# Interface mutations in an antibody Fv designed against lumazine-binding protein

The starting design is an antibody Fv modelled against a lumazine-binding protein from Sphingomonadales, with the VH loops covering a helical surface and VL reaching a neighbouring loop.

Target, possibly a single domain: MSEDAIRGVVAAYYHAMVAGDETALRQVFDPEARFQGWRDGSEVRRDLDAFVSMLQTPYDGQLREEWRIDLLDRTGPVAIVRVVDWFRGRYYTDYLTLTERNGAWTIVNKGFYAHDADAKGIDDLGSGA

Starting design: VH: QVQLVQSGAEVKKPGSSVKVSCKASGYDFTFFFISWVRQAPGQGLEWMGRIFPFVNYTNYAQKFQGRVTITADKSTSTAYMELSSLRSEDTAVYYCARQYDSGEYIDGLDYWGQGTTVTVSS VL: QSVLTQPPSASGTPGQRVTISCSGSSSKFASYRINWYQQLPGTAPKLLIYDNNKRPRGVPDRFSGSKSGTSASLAISGLQSEDEADYYCAAFDPIILEVVFGGGIKLTVL

In silico complex, binder last:
Amino acid sequence: MSEDAIRGVVAAYYHAMVAGDETALRQVFDPEARFQGWRDGSEVRRDLDAFVSMLQTPYDGQLREEWRIDLLDRTGPVAIVRVVDWFRGRYYTDYLTLTERNGAWTIVNKGFYAHDADAKGIDDLGSGA
Amino acid sequence: QVQLVQSGAEVKKPGSSVKVSCKASGYDFTFFFISWVRQAPGQGLEWMGRIFPFVNYTNYAQKFQGRVTITADKSTSTAYMELSSLRSEDTAVYYCARQYDSGEYIDGLDYWGQGTTVTVSS
Amino acid sequence: QSVLTQPPSASGTPGQRVTISCSGSSSKFASYRINWYQQLPGTAPKLLIYDNNKRPRGVPDRFSGSKSGTSASLAISGLQSEDEADYYCAAFDPIILEVVFGGGIKLTVL
Repeated sequence: MSEDAIRGVVAAYYHAMVAGDETALRQVFDPEARFQGWRDGSEVRRDLDAFVSMLQTPYDGQLREEWRIDLLDRTGPVAIVRVVDWFRGRYYTDYLTLTERNGAWTIVNKGFYAHDADAKGIDDLGSGA
Repeated sequence: QVQLVQSGAEVKKPGSSVKVSCKASGYDFTFFFISWVRQAPGQGLEWMGRIFPFVNYTNYAQKFQGRVTITADKSTSTAYMELSSLRSEDTAVYYCARQYDSGEYIDGLDYWGQGTTVTVSS
Repeated sequence: QSVLTQPPSASGTPGQRVTISCSGSSSKFASYRINWYQQLPGTAPKLLIYDNNKRPRGVPDRFSGSKSGTSASLAISGLQSEDEADYYCAAFDPIILEVVFGGGIKLTVL
């Protein structure tokens, strides 16, 4: 079903990002995908090459796999997904836009907000106000 | 209709290996974990490990680390679990199960295979 | 040490409501999302409850889950003889990256 396929692509994104798997990331993102968000009061902007390149820097902090889709809204071949996930010491709220093309869903945009490093869990996150 | 069909029962000698297959159908095999769970006679459930086929990402329970290998063949939608250096206490029913880890609240094992009995005896 | 603890057995009579418990004594339990599995004799387990209190499609609403602090519960209302089974609580631990199961509880319908 279309929602299962969308959820699968988002899961693939998360596990590929945690693994730093460039090949997998390039399969789930549109080549022209943009990554725009906020971290510590500053805007961050990346394209896919920069995003993949950032993931090649080793991470030696505590490993954790914790994430949740808390919104999925699809109209025809377009969807938006909100994800809360743990990555490299912080929780993020991600807003993913996906489109279906040639029978496959891909992520065409990621907006994000990096929560404070002292957040205690997914259920304790605020709106960033 | 999600379906997981496992290979047949096996009888093995101590020190050997067993490889159990799990053929999936009715969904996109590459985007869901396949977990392996065993149950010794009269005992509870014991998780062994899982694979996410899209990236060949595996996690193994510490107890089985070094003895278990979980693989997937995307072209046949089949996962495999191989357990080496078998002992009599490895006698159990071995299940594969789909783990719907979409980051949703469904992170459980929502579809299970029929089980494969492995008997280890000398 | 098991992170999830269940009593070994419980019983009830047809038509009653029974509650099956699962507990943990650590901050780990507080962060867990608890799943429940039903295992009828001679069959594979079946997912009954996920994310503490949610039902997959096809699971009757007489099965309900709840969680607080160090305890989770599966409630079965309108108990039927076919509910006689083993019941397991479980969670995915996001740090050790393992599914942990409780020891299981045998429910007898008298």

VH Phe31, Phe52 and Phe54 surround target Ala12, while VH Asp101 hydrogen-bonds to target His15 and Trp67. VH Arg50, VH Tyr57 and VL CDR3 converge on target Glu65. Numbering is sequential along each chain.

All structures and effects on binding are computed rather than measured. Each mutant is compared with the parent sequence, the best design up to that point.

## VL CDR3 and VH CDR1

In VH Phe32→Tyr + VL Ile95→Ser, the original phenylalanine has no stable partner and the isoleucine lies against target Arg64. The mutant ranks better and becomes the parent sequence. VH Tyr32 remains unengaged and VL Ser95 only grazes target Leu63 and Arg64, but VL Pro94 and Leu97 gain contact with this loop. A smaller residue may let its neighbours settle closer.

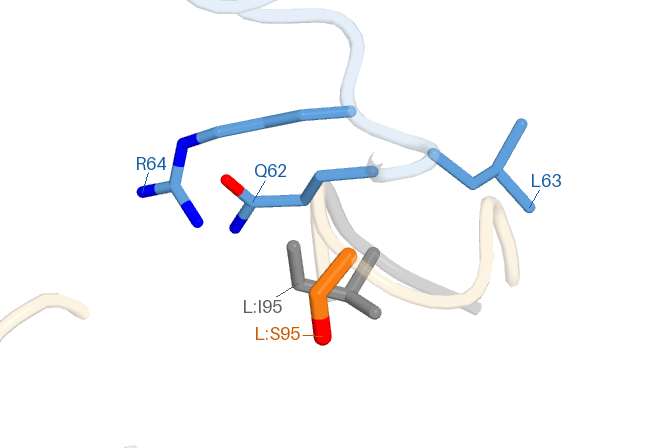
VL Ile95→Ser beside target Gln62, Leu63 and Arg64, with the old side chain gray, the new one orange and target residues blue. Each close-up shows one of several predicted models, with close polar atoms joined by dashes; some don't hold up in repeat predictions, and the text doesn't count them.

VH Phe31→Glu + Phe33→Ile + Ser102→Ile replaces residues touching, respectively, the target's Gly8/Val9/Ala12 patch, His15 and Arg7. It is predicted to be strongly deleterious. Both isoleucines make only marginal contact, and VH Glu31 lies near target Asp4. Lost aromatic packing and charge repulsion probably both contribute.

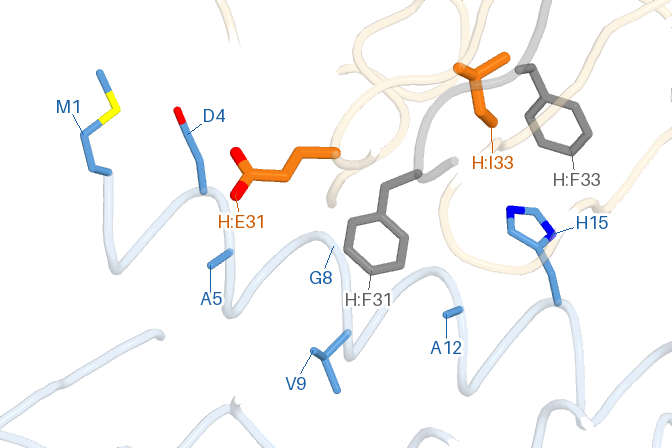
VH Phe31→Glu + Phe33→Ile with target Asp4, Gly8, Val9, Ala12 and His15.

## VH CDR2 and the target helices

VH Phe54→Thr + Tyr105→Phe alters a ring nestled among target Ala12, Ala24, Gln27 and Val28, and a tyrosine with no persistent contact in the parent sequence. The mutant ranks far worse. Of that patch, VH Thr54 reaches only Ala12, suggesting that it is too short; VH Phe105 stays unengaged.

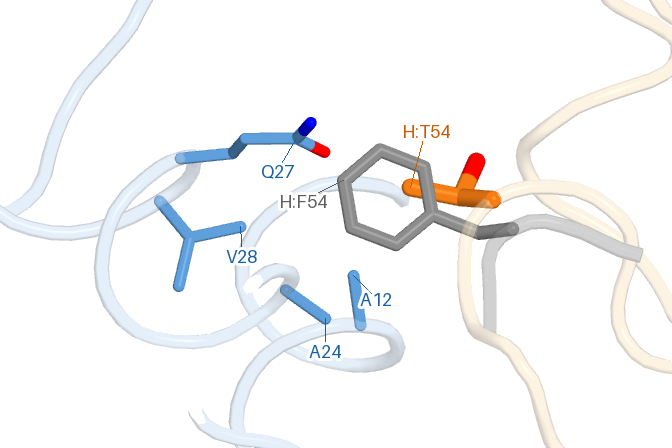
VH Phe54→Thr with target Ala12, Ala24, Gln27 and Val28.

VH Phe54→Met + VL Leu97→Ile changes the same ring and a leucine touching target Leu63 and Glu65. The pair is predicted to be beneficial and is carried forward. VL Ile97 keeps those partners, while VH Met54 meets target Gly8 and Val9 and forms a backbone hydrogen bond with Gln27. VH Tyr32 also gains a hydrogen bond to target Asp4. A long, flexible hydrophobic side chain appears to suit these helices, although neither mutation is tested alone.

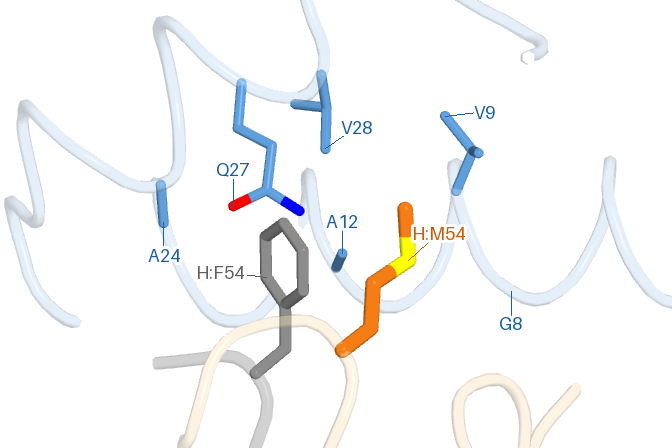
VH Phe54→Met with target Gly8, Val9, Ala12 and Gln27.

In VH Val55→Phe + Tyr57→Gly, the valine touches target Ala12 and Ala24, and the tyrosine spans target His15, Ala19 and Glu65, hydrogen-bonding to the last. This mutant ranks far worse. VH Phe55 reaches target His15, Ala16, Asp21 and Ala24, but VH Gly57 holds nothing, making the missing tyrosine the likelier cause.

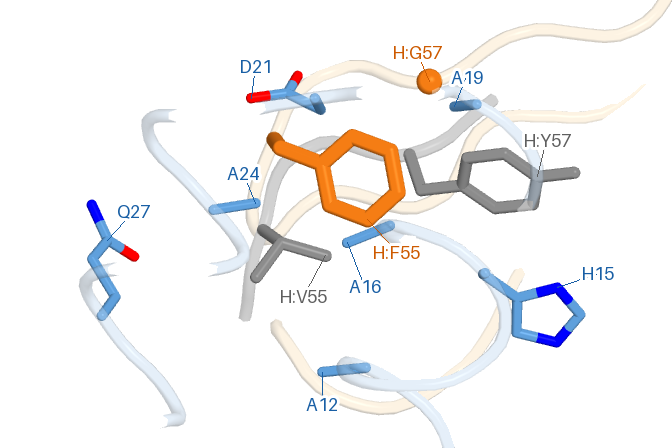
VH Val55→Phe + Tyr57→Gly with target His15, Ala16, Ala19, Asp21 and Ala24.

VH Phe52→Gln + Gly103→Tyr replaces a ring covering target Gly8, Ala11 and Ala12 and a glycine skimming target Trp67 and Arg68. The predicted effect is strongly deleterious. The complex cannot be modelled reliably, so contacts offer no explanation.

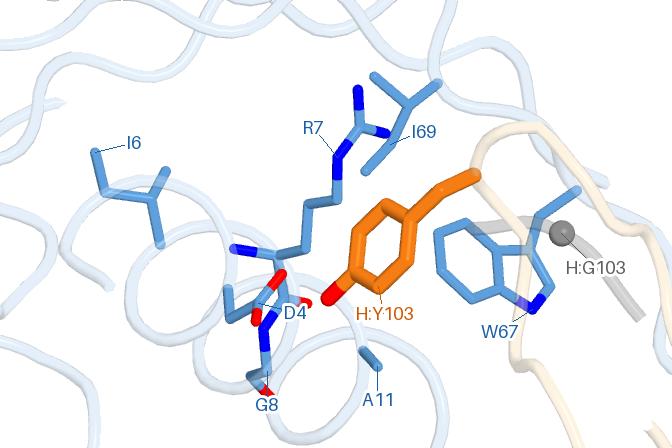
VH Gly103→Tyr, superposed on the parent's pose, near target Arg7, Trp67 and Ile69.

VH Tyr32→Ser + Tyr57→Met exchanges the tyrosines that hydrogen-bond to target Asp4 and Glu65, respectively. It ranks worse. VH Ser32 loses contact, and VH Met57 lies against target His15, Ala16, Asp21 and Ala24. This packing apparently cannot replace the polar links.

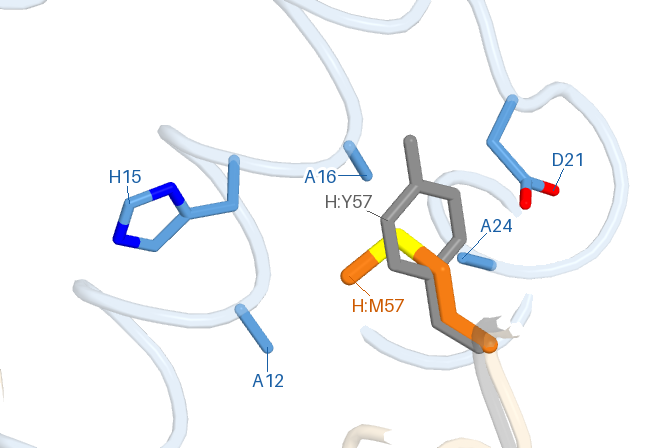
VH Tyr57→Met, with the parent superposed on the mutant's pose, near target His15, Ala16, Asp21 and Ala24.

## The VH rim and the patch around target His15

In VH Asp28→Trp + Asn59→Lys, the aspartate has no regular partner and the asparagine brushes target Glu65. The mutant ranks far worse. Neither new residue engages the target, so direct contacts do not explain the result. VH Phe31, Phe52 and Met54 each lose some packing, which may indicate an indirect effect.

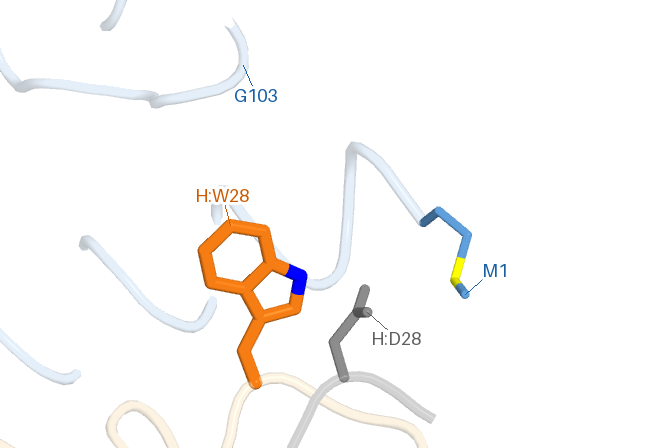
VH Asp28→Trp with target Met1 and Gly103.

VH Tyr32→Lys + Val55→Phe + Tyr100→Asp changes residues contacting target Asp4, Ala12/Ala24 and Arg7, respectively. Predicted to be beneficial, it becomes the parent sequence. VH Lys32 forms a salt bridge with target Asp4, perhaps offsetting the nearby negative charge of VH Asp100. VH Phe55 again covers target His15, Ala16, Asp21 and Ala24, now with VH Tyr57 intact. The bridge and the broader packing are both plausible contributors.

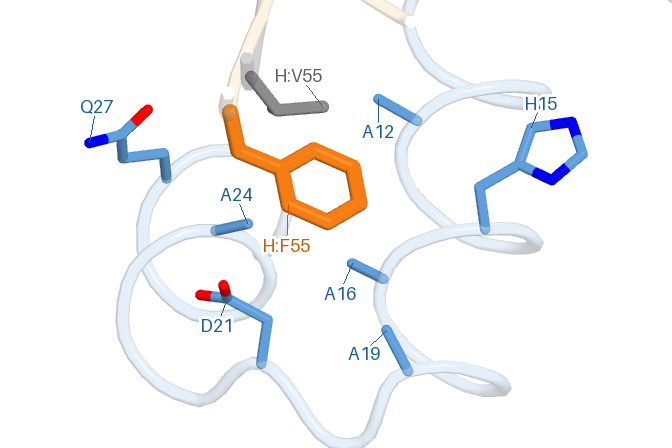
VH Val55→Phe with target Ala12, His15, Ala16, Asp21 and Ala24.

VH Phe55→Met + VH Asp101→His + VL Pro94→Lys alters that ring, the aspartate bonded to target His15 and Trp67, and a proline against target Arg64 and Glu65. The combination ranks far worse. VH Met55 retains much of the packing and VL Lys94 gains a salt bridge with target Glu66, but VH His101 makes neither of the aspartate's hydrogen bonds. Their loss may outweigh the new bridge.

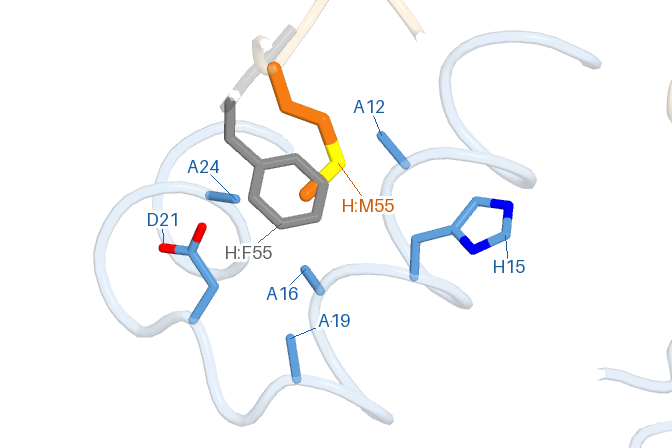
VH Phe55→Met with target Ala12, His15, Ala16, Asp21 and Ala24.

VH Phe55→Tyr + Ser102→Asp modifies the same ring and a serine touching target Arg7 and Trp67. It is predicted to be strongly deleterious. VH Tyr55 contacts only target Ala12 and Ala24, VH Asp102 keeps target Arg7 but loses Trp67, and the VH Lys32 salt bridge disappears. The added hydroxyl may fit poorly, though the added charge could also be responsible.

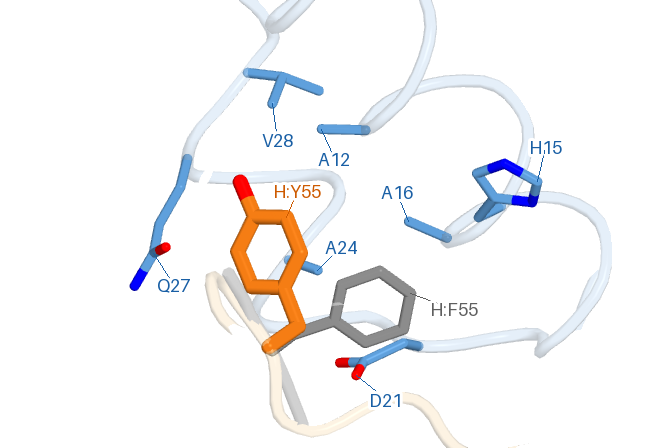
VH Phe55→Tyr with target Ala12, His15, Ala16, Asp21 and Ala24.

## The VL loops and accompanying VH sites

VH Phe33→Gly + VL Pro94→Leu replaces a ring resting on target His15 and the proline beside target Arg64. The mutant ranks far worse. VL Leu94 preserves the backbone hydrogen bond to target Glu65 and extends to Glu66, whereas VH Gly33 loses contact. Removal of the ring is the more probable cause.

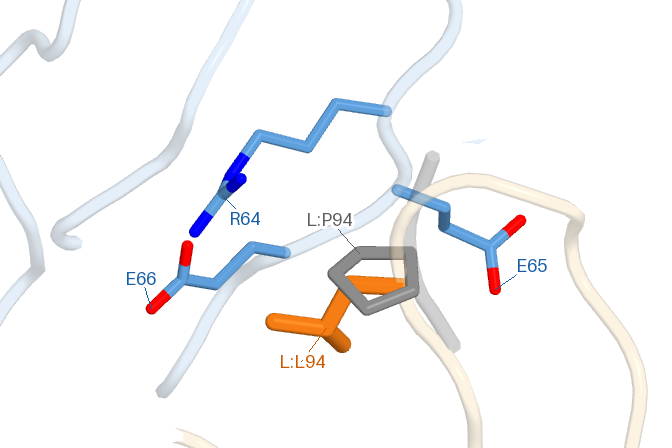
VL Pro94→Leu with target Arg64, Glu65 and Glu66.

In VH Tyr57→Pro + VL Ser95→Ile, the tyrosine links target His15 and Glu65, and the serine has a backbone hydrogen bond with target Gln62. The pair is predicted to be deleterious. VH Pro57 is disengaged, and VL Ile95 touches target Gln62 and Arg64 without that bond. Lost hydrogen bonding again offers a likely reason.

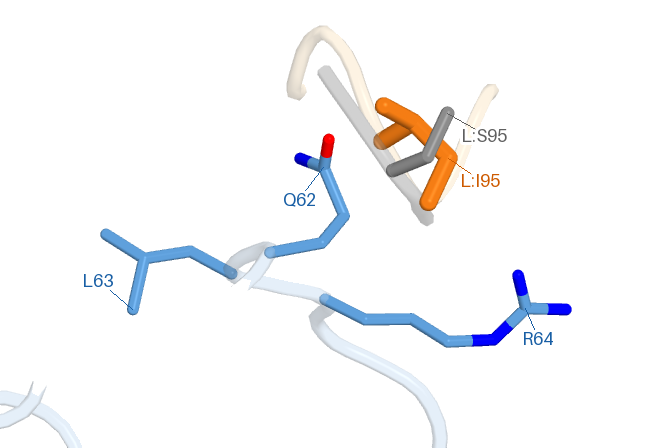
VL Ser95→Ile with target Gln62, Leu63 and Arg64.

VH Lys32→Tyr + VL Arg33→Lys + VL Ser95→Ile changes the partners of target Asp4, Asp123 and Gln62, respectively. It ranks worse. VL Lys33 preserves its salt bridge, but VH Tyr32 scarcely reaches target Asp4 and VL Ile95 again trades a hydrogen bond for packing. Either loss could account for the decline.

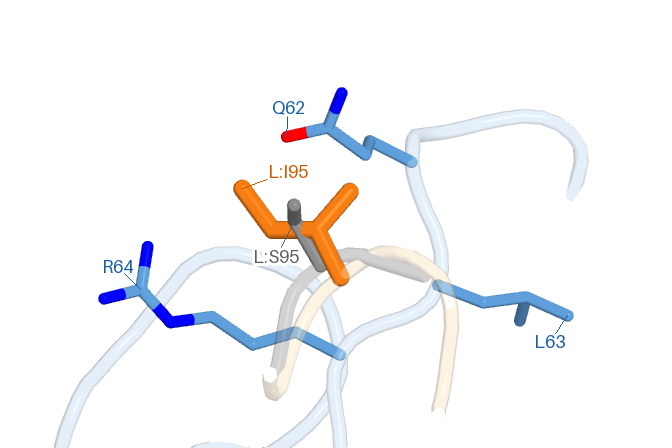
VL Ser95→Ile in the triple mutant, beside target Gln62, Leu63 and Arg64.

In VH Met54→Phe + VL Arg33→Glu, the methionine touches target Ala12, Ala24 and Gln27, and the arginine pairs with target Asp123 while lying near Arg68. The mutant is predicted to be neutral and is not retained. VH Phe54 adds target Val28, while VL Glu33 exchanges the salt bridge and one charge repulsion for another repulsion, with target Asp123. These effects may be small or may cancel.

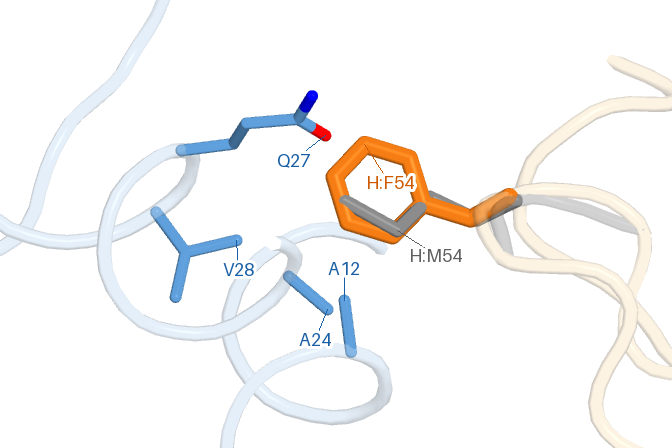
VH Met54→Phe with target Ala12, Ala24, Gln27 and Val28.

## The whole interface

The best design carries VH Phe32→Lys + Phe54→Met + Val55→Phe + Tyr100→Asp and VL Ile95→Ser + Leu97→Ile. It ranks far better than the start, and its interface is predicted with confidence.

Final design: VH: QVQLVQSGAEVKKPGSSVKVSCKASGYDFTFKFISWVRQAPGQGLEWMGRIFPMFNYTNYAQKFQGRVTITADKSTSTAYMELSSLRSEDTAVYYCARQDDSGEYIDGLDYWGQGTTVTVSS VL: QSVLTQPPSASGTPGQRVTISCSGSSSKFASYRINWYQQLPGTAPKLLIYDNNKRPRGVPDRFSGSKSGTSASLAISGLQSEDEADYYCAAFDPSIIEVVFGGGIKLTVL

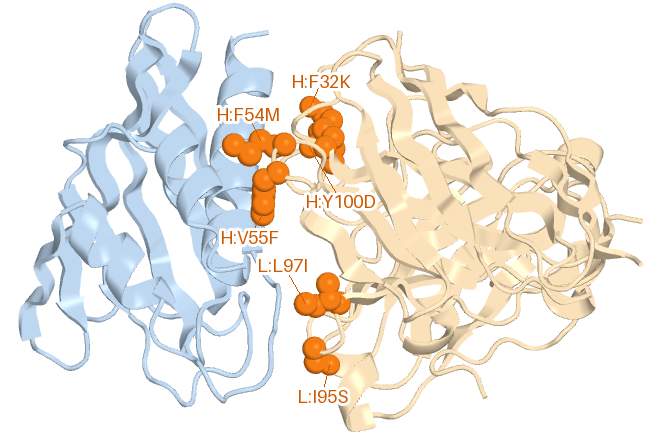
The final complex, with the target pale blue, the binder pale orange and side chains that differ from the start as orange spheres.

Because every mutant combines mutations, preferences at single positions are inferences. The predictions favor large hydrophobic side chains over the target's alanine-rich helices and His15: phenylalanine at VH 31, 33, 52 and 55, and methionine or phenylalanine at VH 54. Around this core they favor polar anchors, namely VH Lys32 for target Asp4, VH Asp101 for target His15 and Trp67, and VH Tyr57, alongside the unvaried VH Arg50, for target Glu65. Serine is preferred to isoleucine at VL 95. The predictions disfavor shrinking the core rings, making them polar, or giving up the anchoring hydrogen bonds for extra packing.